Biochemist: The target is a transcriptional regulator from Candidatus Cloacimonadota: MPRIWRKRQERYRLEGQRCKSCGKPIFPKRLVCPYCGGRELEDELMPDTGKIITYTTVYVGPKFMLLETPYIIAVVELENGVRITTQLVDVAPEEVAIGKKVNIVFRKLQEEGKTGVIAYGYKAQLV

The starting nanobody, numbered sequentially along its chain: EVQLVESGGGLVQAGGSLRLSCAASGSIFIWGEIGWYRQAPGKQRVVVASIILADFIEYSNSVKGRFTISRDNAKNTVYLQMNSLKPEDTAVYYCWLSFLNILQYWGQGTQVTVSS

Predicted starting complex, target first:
């Protein structure tokens, strides 16, 4: 990625919600609260830092994923308690441990051939 | 490309038990989040229980202590053991699979009816 692309990626944010009925934070955005079924949801920006609460190494992944194996998938608990599952990137396997701090980044996931459509998603890096 | 097939629903008296099964196609089962939602009559679909990355398990408060989620990796199957069933557990139960928030799959649902 060019340097300009990296700086633009730093501007992406985790846009989520908070349920007005049960008060729980929600990510990603939904039409209804998955916890209580409430429909009154306020937009709320999720923290982009958190910690690893569990992880695994994937040696044989789904064939439609373009990720080179092995890769590391982690459950990250954000500072507001929201838990997300994402790939850890730019990390040596021996550096990964439960409790390590991470920040969320956006990365290119895949590129659609002639259409040129680029899929982006969030991933995590050690701080 | 991924199919989720639920089974094990039915009619049961209050206080009884049922075991739901969800067979997932392929080998992507262990890399994602898999679990159960339910939709009671006239209500919205809400989470019941989930397993993330082999061993991270969550339950809704309404079922904690009564329901147990488990899985058999060799069969790519997740189970929901439902004990001490109550009439308010009456719902269509949906198996659900998500991989990295990129791919999401739903089963067609299985009806659970708990009579008083």
């Amino acid at each position: 990625m060019p340097r300009i692309w990296r700086k633009r990626q730093e501007r992406y944010r985790l846009e989520g919600q908070r349920c007005k009925s049960c008060g729980k934070p929600i990510f990603p955005k939904r039409l209804v609260c998955p916890y209580c079924g409430g429909r009154e949801l306020e937009d709320e920006l999720m923290p982009d830092t958190g910690k690893i609460i569990t992880y695994t190494t994937v040696y044989v992944g789904p064939k439609f994923m373009l990720l080179e194996t092995p890769y590391i998938i982690a459950v990250v608990e954000l500072e507001n308690g929201v838990r997300i599952t994402t790939q850890l990137v730019d990390v040596a396997p021996e550096e990964v441990a439960i409790g390590k701090k991470v920040n969320i980044v956006f990365r290119k996931l895949q590129e659609e051939g002639k259409t040129g459509v680029i899929a982006y998603g969030y991933k995590a890096q050690l701080v | 490309e991924v199919q989720l097939v639920e089974s094990g629903g039915g009619l049961v008296q209050a206080g009884g038990s049922l075991r739901l099964s969800c067979a997932a196609s392929g080998s992507i089962f262990i890399w994602g989040e898999i679990g159960w939602y339910r939709q009671a009559p006239g209500k919205q679909r809400v989470v019941v229980a989930s397993i993330i990355l082999a061993d991270f398990i969550e339950y809704s408060n309404s079922v904690k202590g009564r329901f147990t989620i488990s899985r058999d990796n060799a069969k790519n199957t997740v189970y929901l053991q439902m004990n001490s069933l109550k009439p308010e557990d009456t719902a269509v139960y949906y198996c659900w699979l998500s991989f990295l928030n990129i791919l999401q799959y739903w089963g067609q649902g299985t009806q659970v009816t708990v009579s008083s």

Structural biologist: Nothing here is measured in a lab; every structure and every outcome is a computed prediction.

Biochemist: The first trial makes two swaps in the binder, W31→I in CDR1 and I52→E in CDR2. What do the old residues touch?

Structural biologist: W31 lies against the target's V58, V60, G61 and P62, and I52 against its V75. The pair ranks lower than the start. I31 reaches only V58, while E52 just grazes V75 and R83. A carboxylate probably suits that valine poorly, though neither swap is isolated.

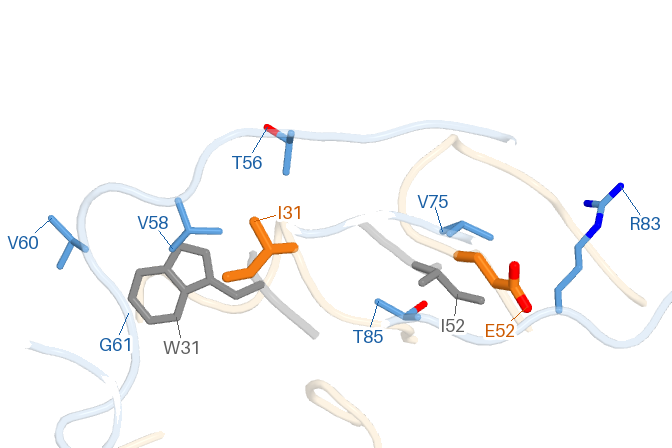
W31→I and I52→E near the target's V58, V75 and R83, with old side chains gray, new ones orange and target residues blue. Here and below, any dashes link polar atoms that lie close in one sampled model; the text goes by what most predictions agree on, which may be fewer bonds.

Biochemist: What about W31→T alone, at that same V58 to P62 stretch of the target?

Structural biologist: It ranks about level, so the start stays. T31 keeps only the target's V58, and CDR3 contacts shift, gaining Y71 and losing M65, among other changes. The large ring appears dispensable.

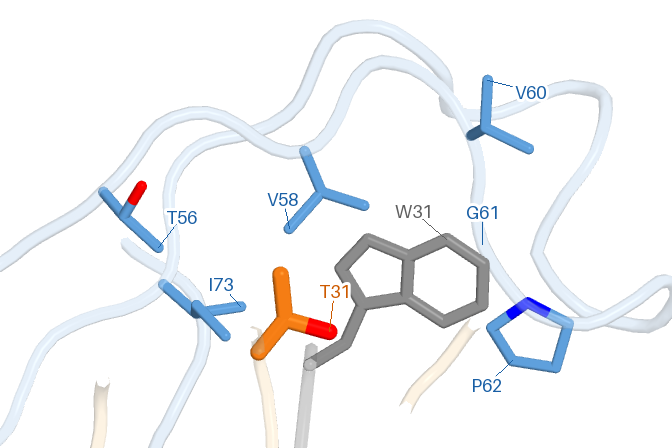
W31→T beside the target's V58, V60, G61 and P62.

Biochemist: Next, W31→I comes with L53→G in CDR2 and L100→K in CDR3.

Structural biologist: Beyond the tryptophan's contacts, L53 rests on the target's Y55, T56, I73, A74 and V75, and L100 on its I73, T85 and T86. This design is far less likely to bind, by the model, and has no reliable placement. Removing one leucine and charging the other plausibly spoils a largely nonpolar contact, but the blame can't be divided.

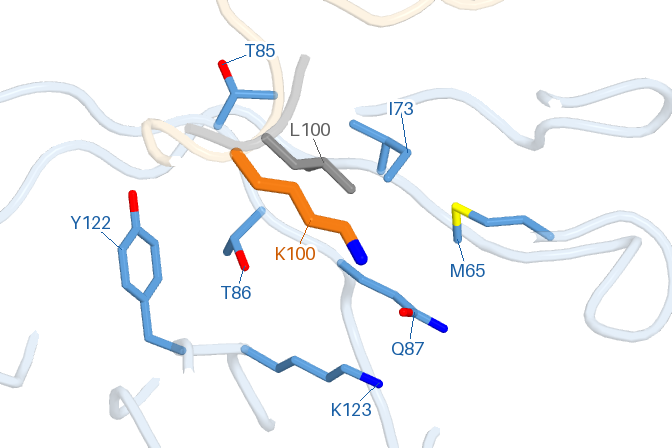
L100→K with the target's I73, T85 and T86.

Biochemist: And W31→R, F56→V and F99→V together?

Structural biologist: W31 covers its usual stretch, F56 in CDR2 meets the target's I53 and R83, and F99 in CDR3 meets its P62 and M65. The combination is expected to hurt badly. No dependable complex emerges, so I can only suspect that losing these aromatic rings together removes too much contact surface.

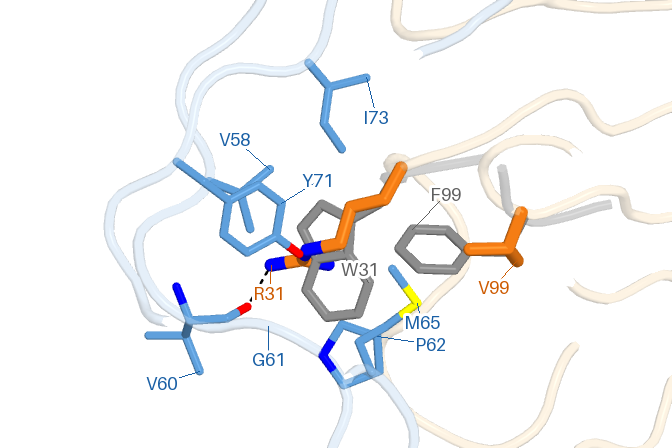
W31→R and F99→V near the target's V58, P62 and M65.

Biochemist: What happens with Q104→E in CDR3?

Structural biologist: Q104 has no consistent partner on the target. The swap is expected to enhance affinity, and this becomes the best design so far. E104 forms a salt bridge with the target's R30, and the binder's I28 picks up F64. Glutamate has nearly glutamine's shape, so the added charge is the likely cause.

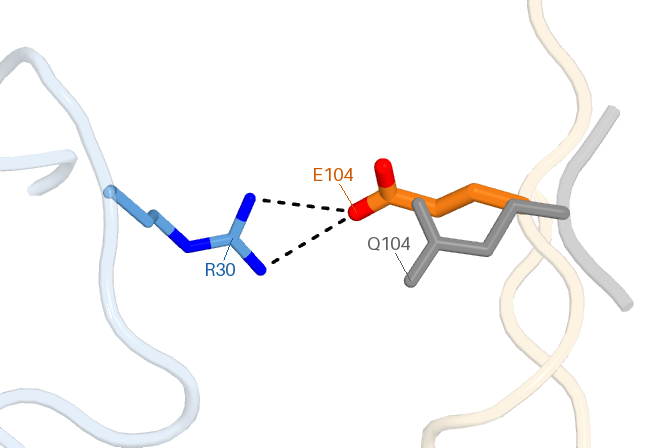
Q104→E with the target's R30.

Biochemist: On that design, how does F99→S fare?

Structural biologist: F99 now sits against the target's P62, F64 and M65. The swap ranks lower and is dropped. Serine only brushes F64, and the binder's L53 trades the target's T56 for T85. A small polar side chain presumably can't cover this hydrophobic loop as a ring does.

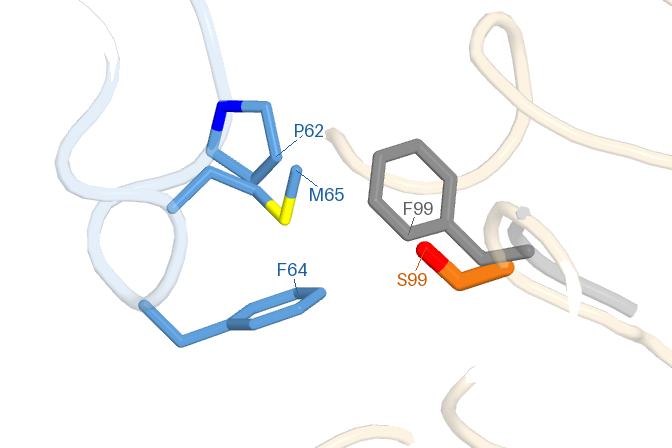
F99→S at the target's P62, F64 and M65.

Biochemist: Then I28→V in CDR1, with F56→D and N101→T?

Structural biologist: I28 touches the target's P62 and F64, F56 its I53 and R83, and N101 in CDR3 hydrogen-bonds to its T85 backbone. Predicted affinity is about unchanged, and none is kept. V28 holds the same partners, D56 forms a salt bridge with R83, and T101 keeps the hydrogen bond while adding the target's F27 and I84. The binder's L53 loses Y55 and A74, so gains and losses may cancel.

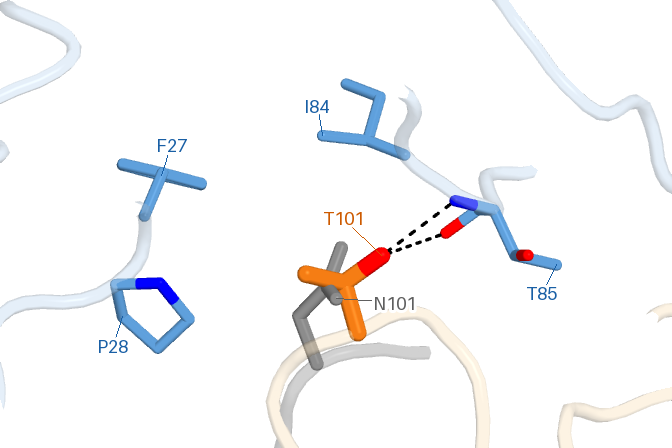
N101→T among the target's F27, I84 and T85.

Biochemist: What does W31→T do with E104 in place?

Structural biologist: Here W31 contacts the target's T56, V58 and P62. The design is about as likely to bind, by the model, and isn't adopted. T31 retains only V58, and binder contacts with F64, M65 and the T85 backbone drop away without evident cost.

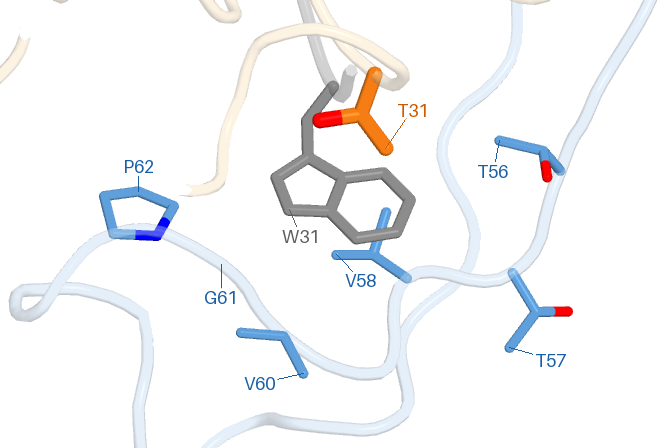
W31→T near the target's T56, V58 and P62.

Biochemist: How about E58→Y in CDR2?

Structural biologist: E58 makes a salt bridge with the target's R83. The swap is expected neither to help nor to hurt, so glutamate stays. Y58 leans on the target's Y35 instead, while the binder's L53 loses Y55 and A74. Aromatic contact seems a fair exchange for that ion pair.

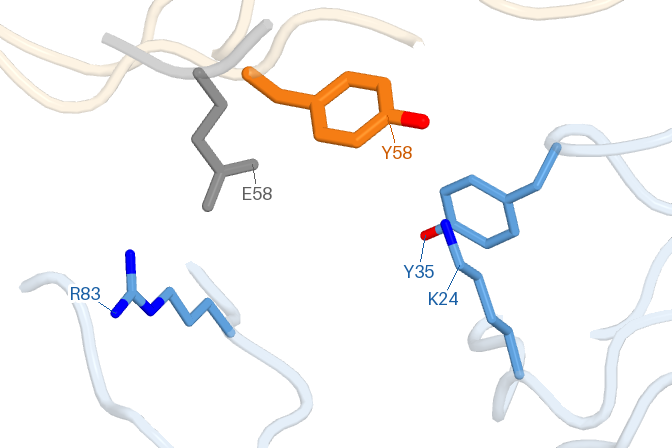
E58→Y with the target's Y35 and R83.

Biochemist: Now take F99→R, N101→D and E104→D, all in CDR3.

Structural biologist: F99 covers the target's P62, F64 and M65, N101 bonds to its T85 backbone, and E104 pairs with R30. The set is expected to reduce affinity sharply, and the binder finds no trustworthy position. Charge on the hydrophobic loop and a shorter reach toward R30 are possible causes, but remain guesses.

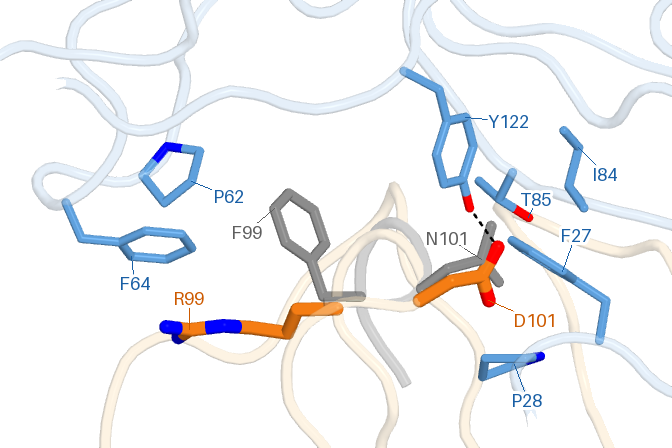
N101→D and F99→R near the target's P62, F64 and T85.

Biochemist: And N101→T paired with L103→Y?

Structural biologist: N101 has that hydrogen bond to the target's T85, and L103 touches its F64. The pair is expected to help and becomes the best design so far. T101 preserves the bond and adds the target's F27 and I84, probably because threonine offers a methyl beside its hydroxyl. The larger Y103 reaches M65 and L109. Either swap could be responsible.

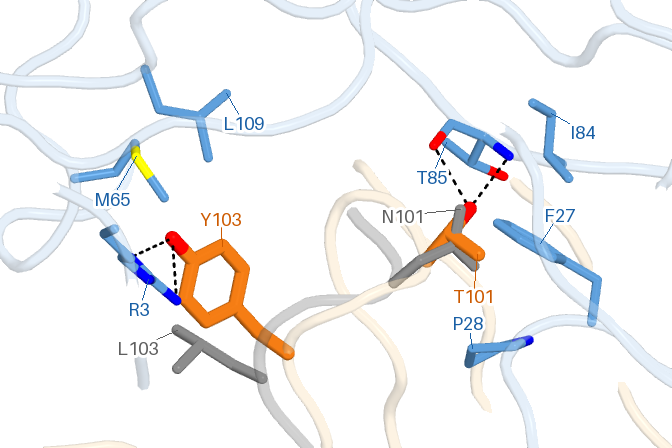
N101→T and L103→Y with the target's F27, M65, I84, T85 and L109.

Biochemist: From there, what of L53→G with Y105→S in CDR3?

Structural biologist: L53 nestles against the target's T54, I73 and V75, whereas Y105 only skims its F64. The result is less likely to bind, by the model, and is set aside. G53 hardly reaches V75 and T85, S105 has no lasting contact, and the binder's T101 loses its partners. I suspect the missing leucine, which makes the more substantial contact, though the swaps come together.

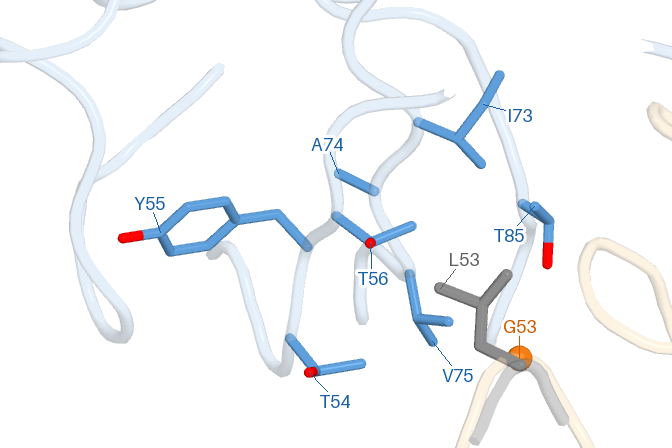
L53→G over the target's T54, I73 and V75.

Biochemist: What about W31→T in the design carrying T101 and Y103?

Structural biologist: W31 spans the target's V58, V60, G61 and P62. The ranking hardly moves, and tryptophan stays. T31 touches just V58, and some binder contacts with F64 and M65 fade. Again, the ring's broad contact seems to add little.

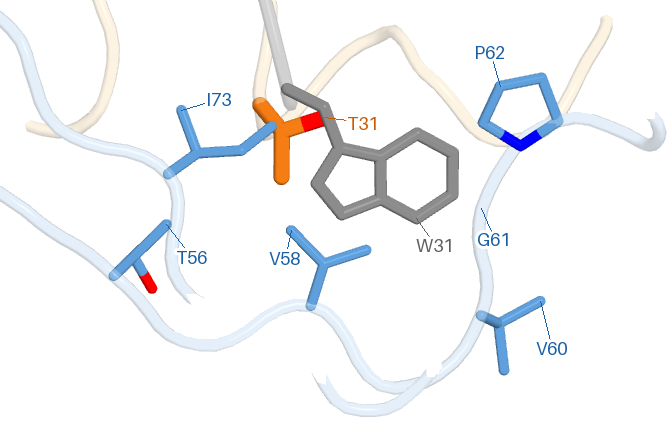
W31→T alongside the target's V58, V60, G61 and P62.

Biochemist: Suppose W31→T is combined with A54→G and E58→Y in CDR2.

Structural biologist: W31 has those same partners, A54 has no regular one, and E58 pairs with the target's R83. This design ranks higher and becomes the best design so far. T31 now meets the target's I73, G54 grazes T54, Y58 lies on Y35, and the binder's L53 regains T56. W31→T and E58→Y are each neutral alone in earlier designs, so glycine may let CDR2 settle differently, or the swaps may cooperate.

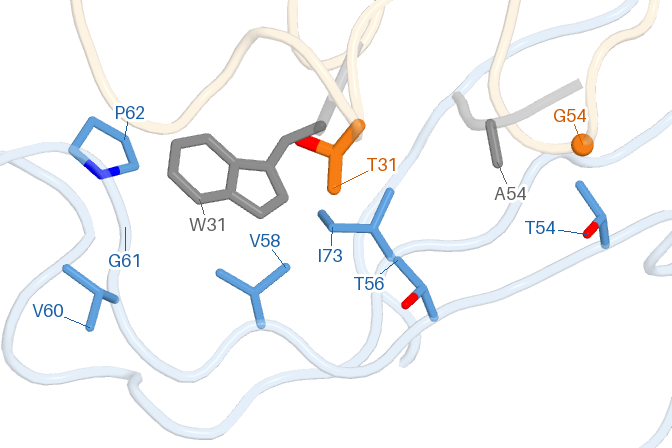
W31→T and A54→G near the target's T54, T56 and I73.

Biochemist: What follows from S27→H in CDR1?

Structural biologist: S27 lightly touches the target's G61 and P62. Expected affinity stays much the same, and serine is retained. H27 rests on V60 and G61, but extra contact with this stretch apparently earns little, much as with W31.

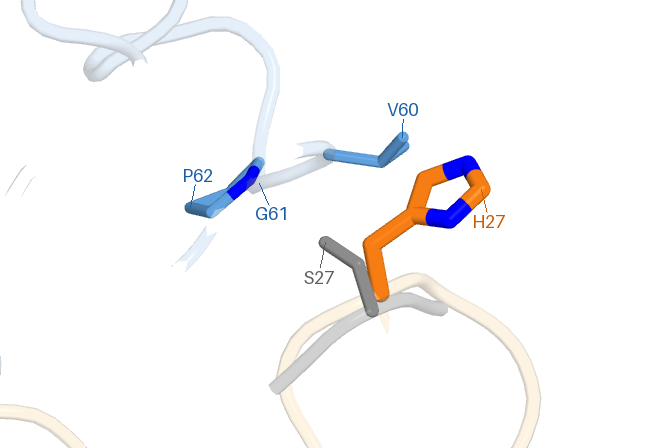
S27→H beside the target's V60, G61 and P62.

Biochemist: Consider Y58→E, L100→W and Y103→M.

Structural biologist: Y58 contacts the target's Y35, L100 its T86, and Y103 its L109. The design ranks far lower and is discarded. E58 recovers the R83 salt bridge, W100 spreads across M65, I73, Q87 and L109, and M103 moves to F64. Those contacts don't explain the drop. Tryptophan may be too bulky here, or the tyrosines may be missed.

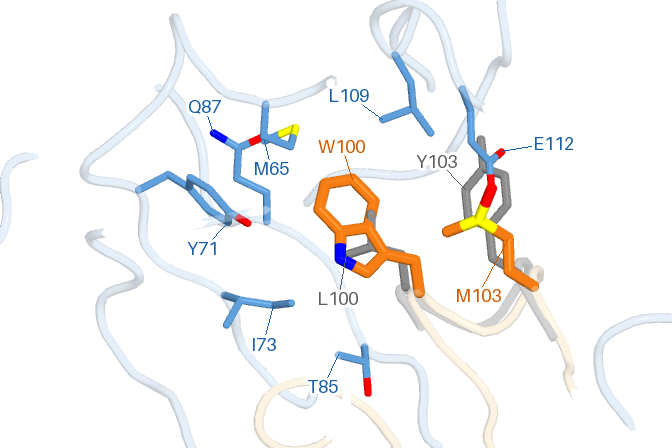
L100→W and Y103→M among the target's M65, I73, Q87 and L109.

Biochemist: And T31→I with the CDR3 swaps S98→L, F99→W and I102→R?

Structural biologist: T31 touches the target's I73, S98 nothing consistently, F99 its P62, F64 and M65, and I102 its Y122. Binding is about equally likely, by the model, so nothing carries forward. I31 shifts to the target's V58, L98 brushes P28 and R30, and R102 lies on L109 and hydrogen-bonds to the Y120 backbone. W99 keeps phenylalanine's partners, suggesting either ring can serve.

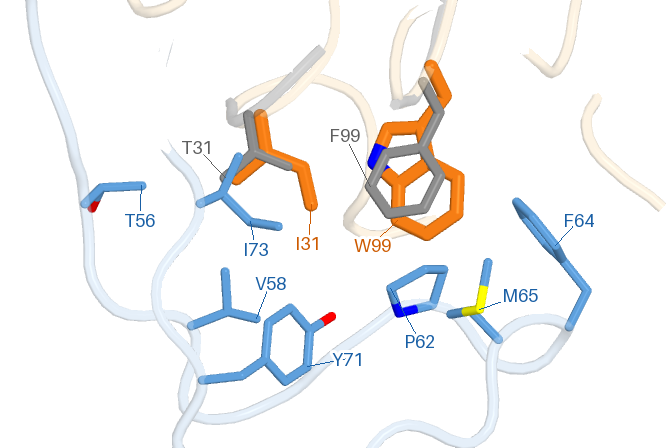
F99→W and T31→I near the target's V58, P62, F64 and M65.

Biochemist: How do I30→S and G32→S in CDR1, I57→T in CDR2, and S98→L fare together?

Structural biologist: None of the old residues holds a steady target contact. The set is expected to enhance affinity and is kept. Only L98 gains a partner, the target's P28. Nearby, the binder's L100 picks up F64, I102 meets L109 and Y103 hydrogen-bonds to Q110, while T101 loses I84 and its T85 bond. Leucine may reseat CDR3, or the other swaps may reshape the loops indirectly; the credit can't be assigned.

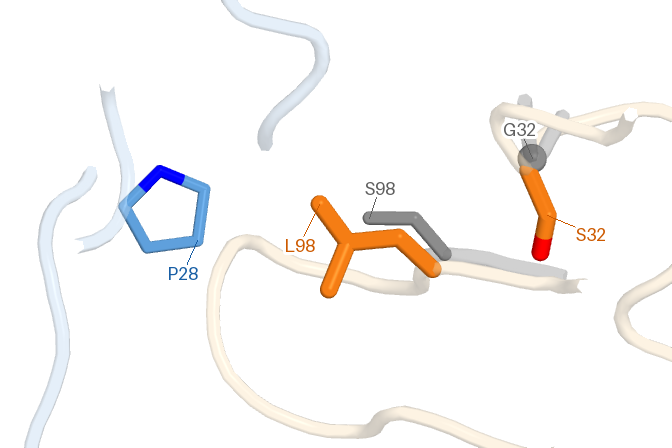
S98→L and G32→S, with the target's P28.

Biochemist: Which design is best overall?

Structural biologist: That one, which ranks far higher than the start and has a confidently predicted interface: EVQLVESGGGLVQAGGSLRLSCAASGSIFSTSEIGWYRQAPGKQRVVVASIILGDFTYYSNSVKGRFTISRDNAKNTVYLQMNSLKPEDTAVYYCWLLFLTIYEYWGQGTQVTVSS

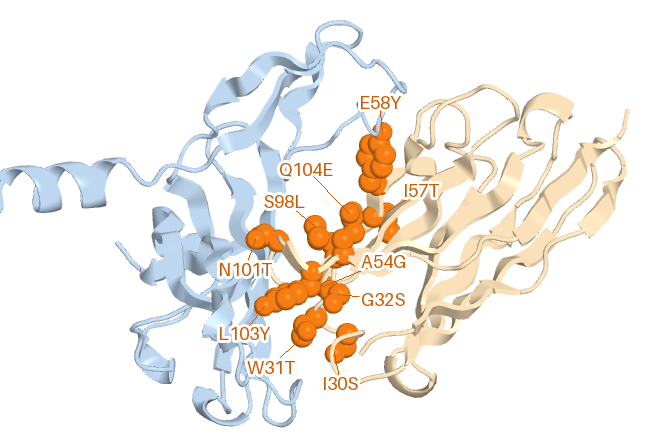
The whole final complex, with the target pale blue, the binder pale orange and side chains that differ from the start as orange spheres.

Biochemist: So what does this target want from a binder?

Structural biologist: The predictions favor a mostly hydrophobic interface with a well-placed charge. The clearest single-swap lessons are an aromatic ring at binder position 99, against the target's P62, F64 and M65, and glutamate at 104, facing its R30. They also favor keeping L53 on the strand surface around the target's I73 and V75, with I52 beside it and L100 near T86, though that evidence comes from combined swaps.

The binder's L98, T101 and Y103, meeting the target's P28, F27 and L109 respectively, all arrive in combinations that rank higher. Its framework V46 and V47 lie on the target's loop around P34 and Y35, but are never varied. Position 31 accepts tryptophan or threonine, and 58 glutamate or tyrosine.

The predictions argue against serine at 99 and, less directly, against valine or arginine there, glycine at 53, glutamate at 52, and lysine or tryptophan at 100. Added contact alone is a poor guide to what ranks higher.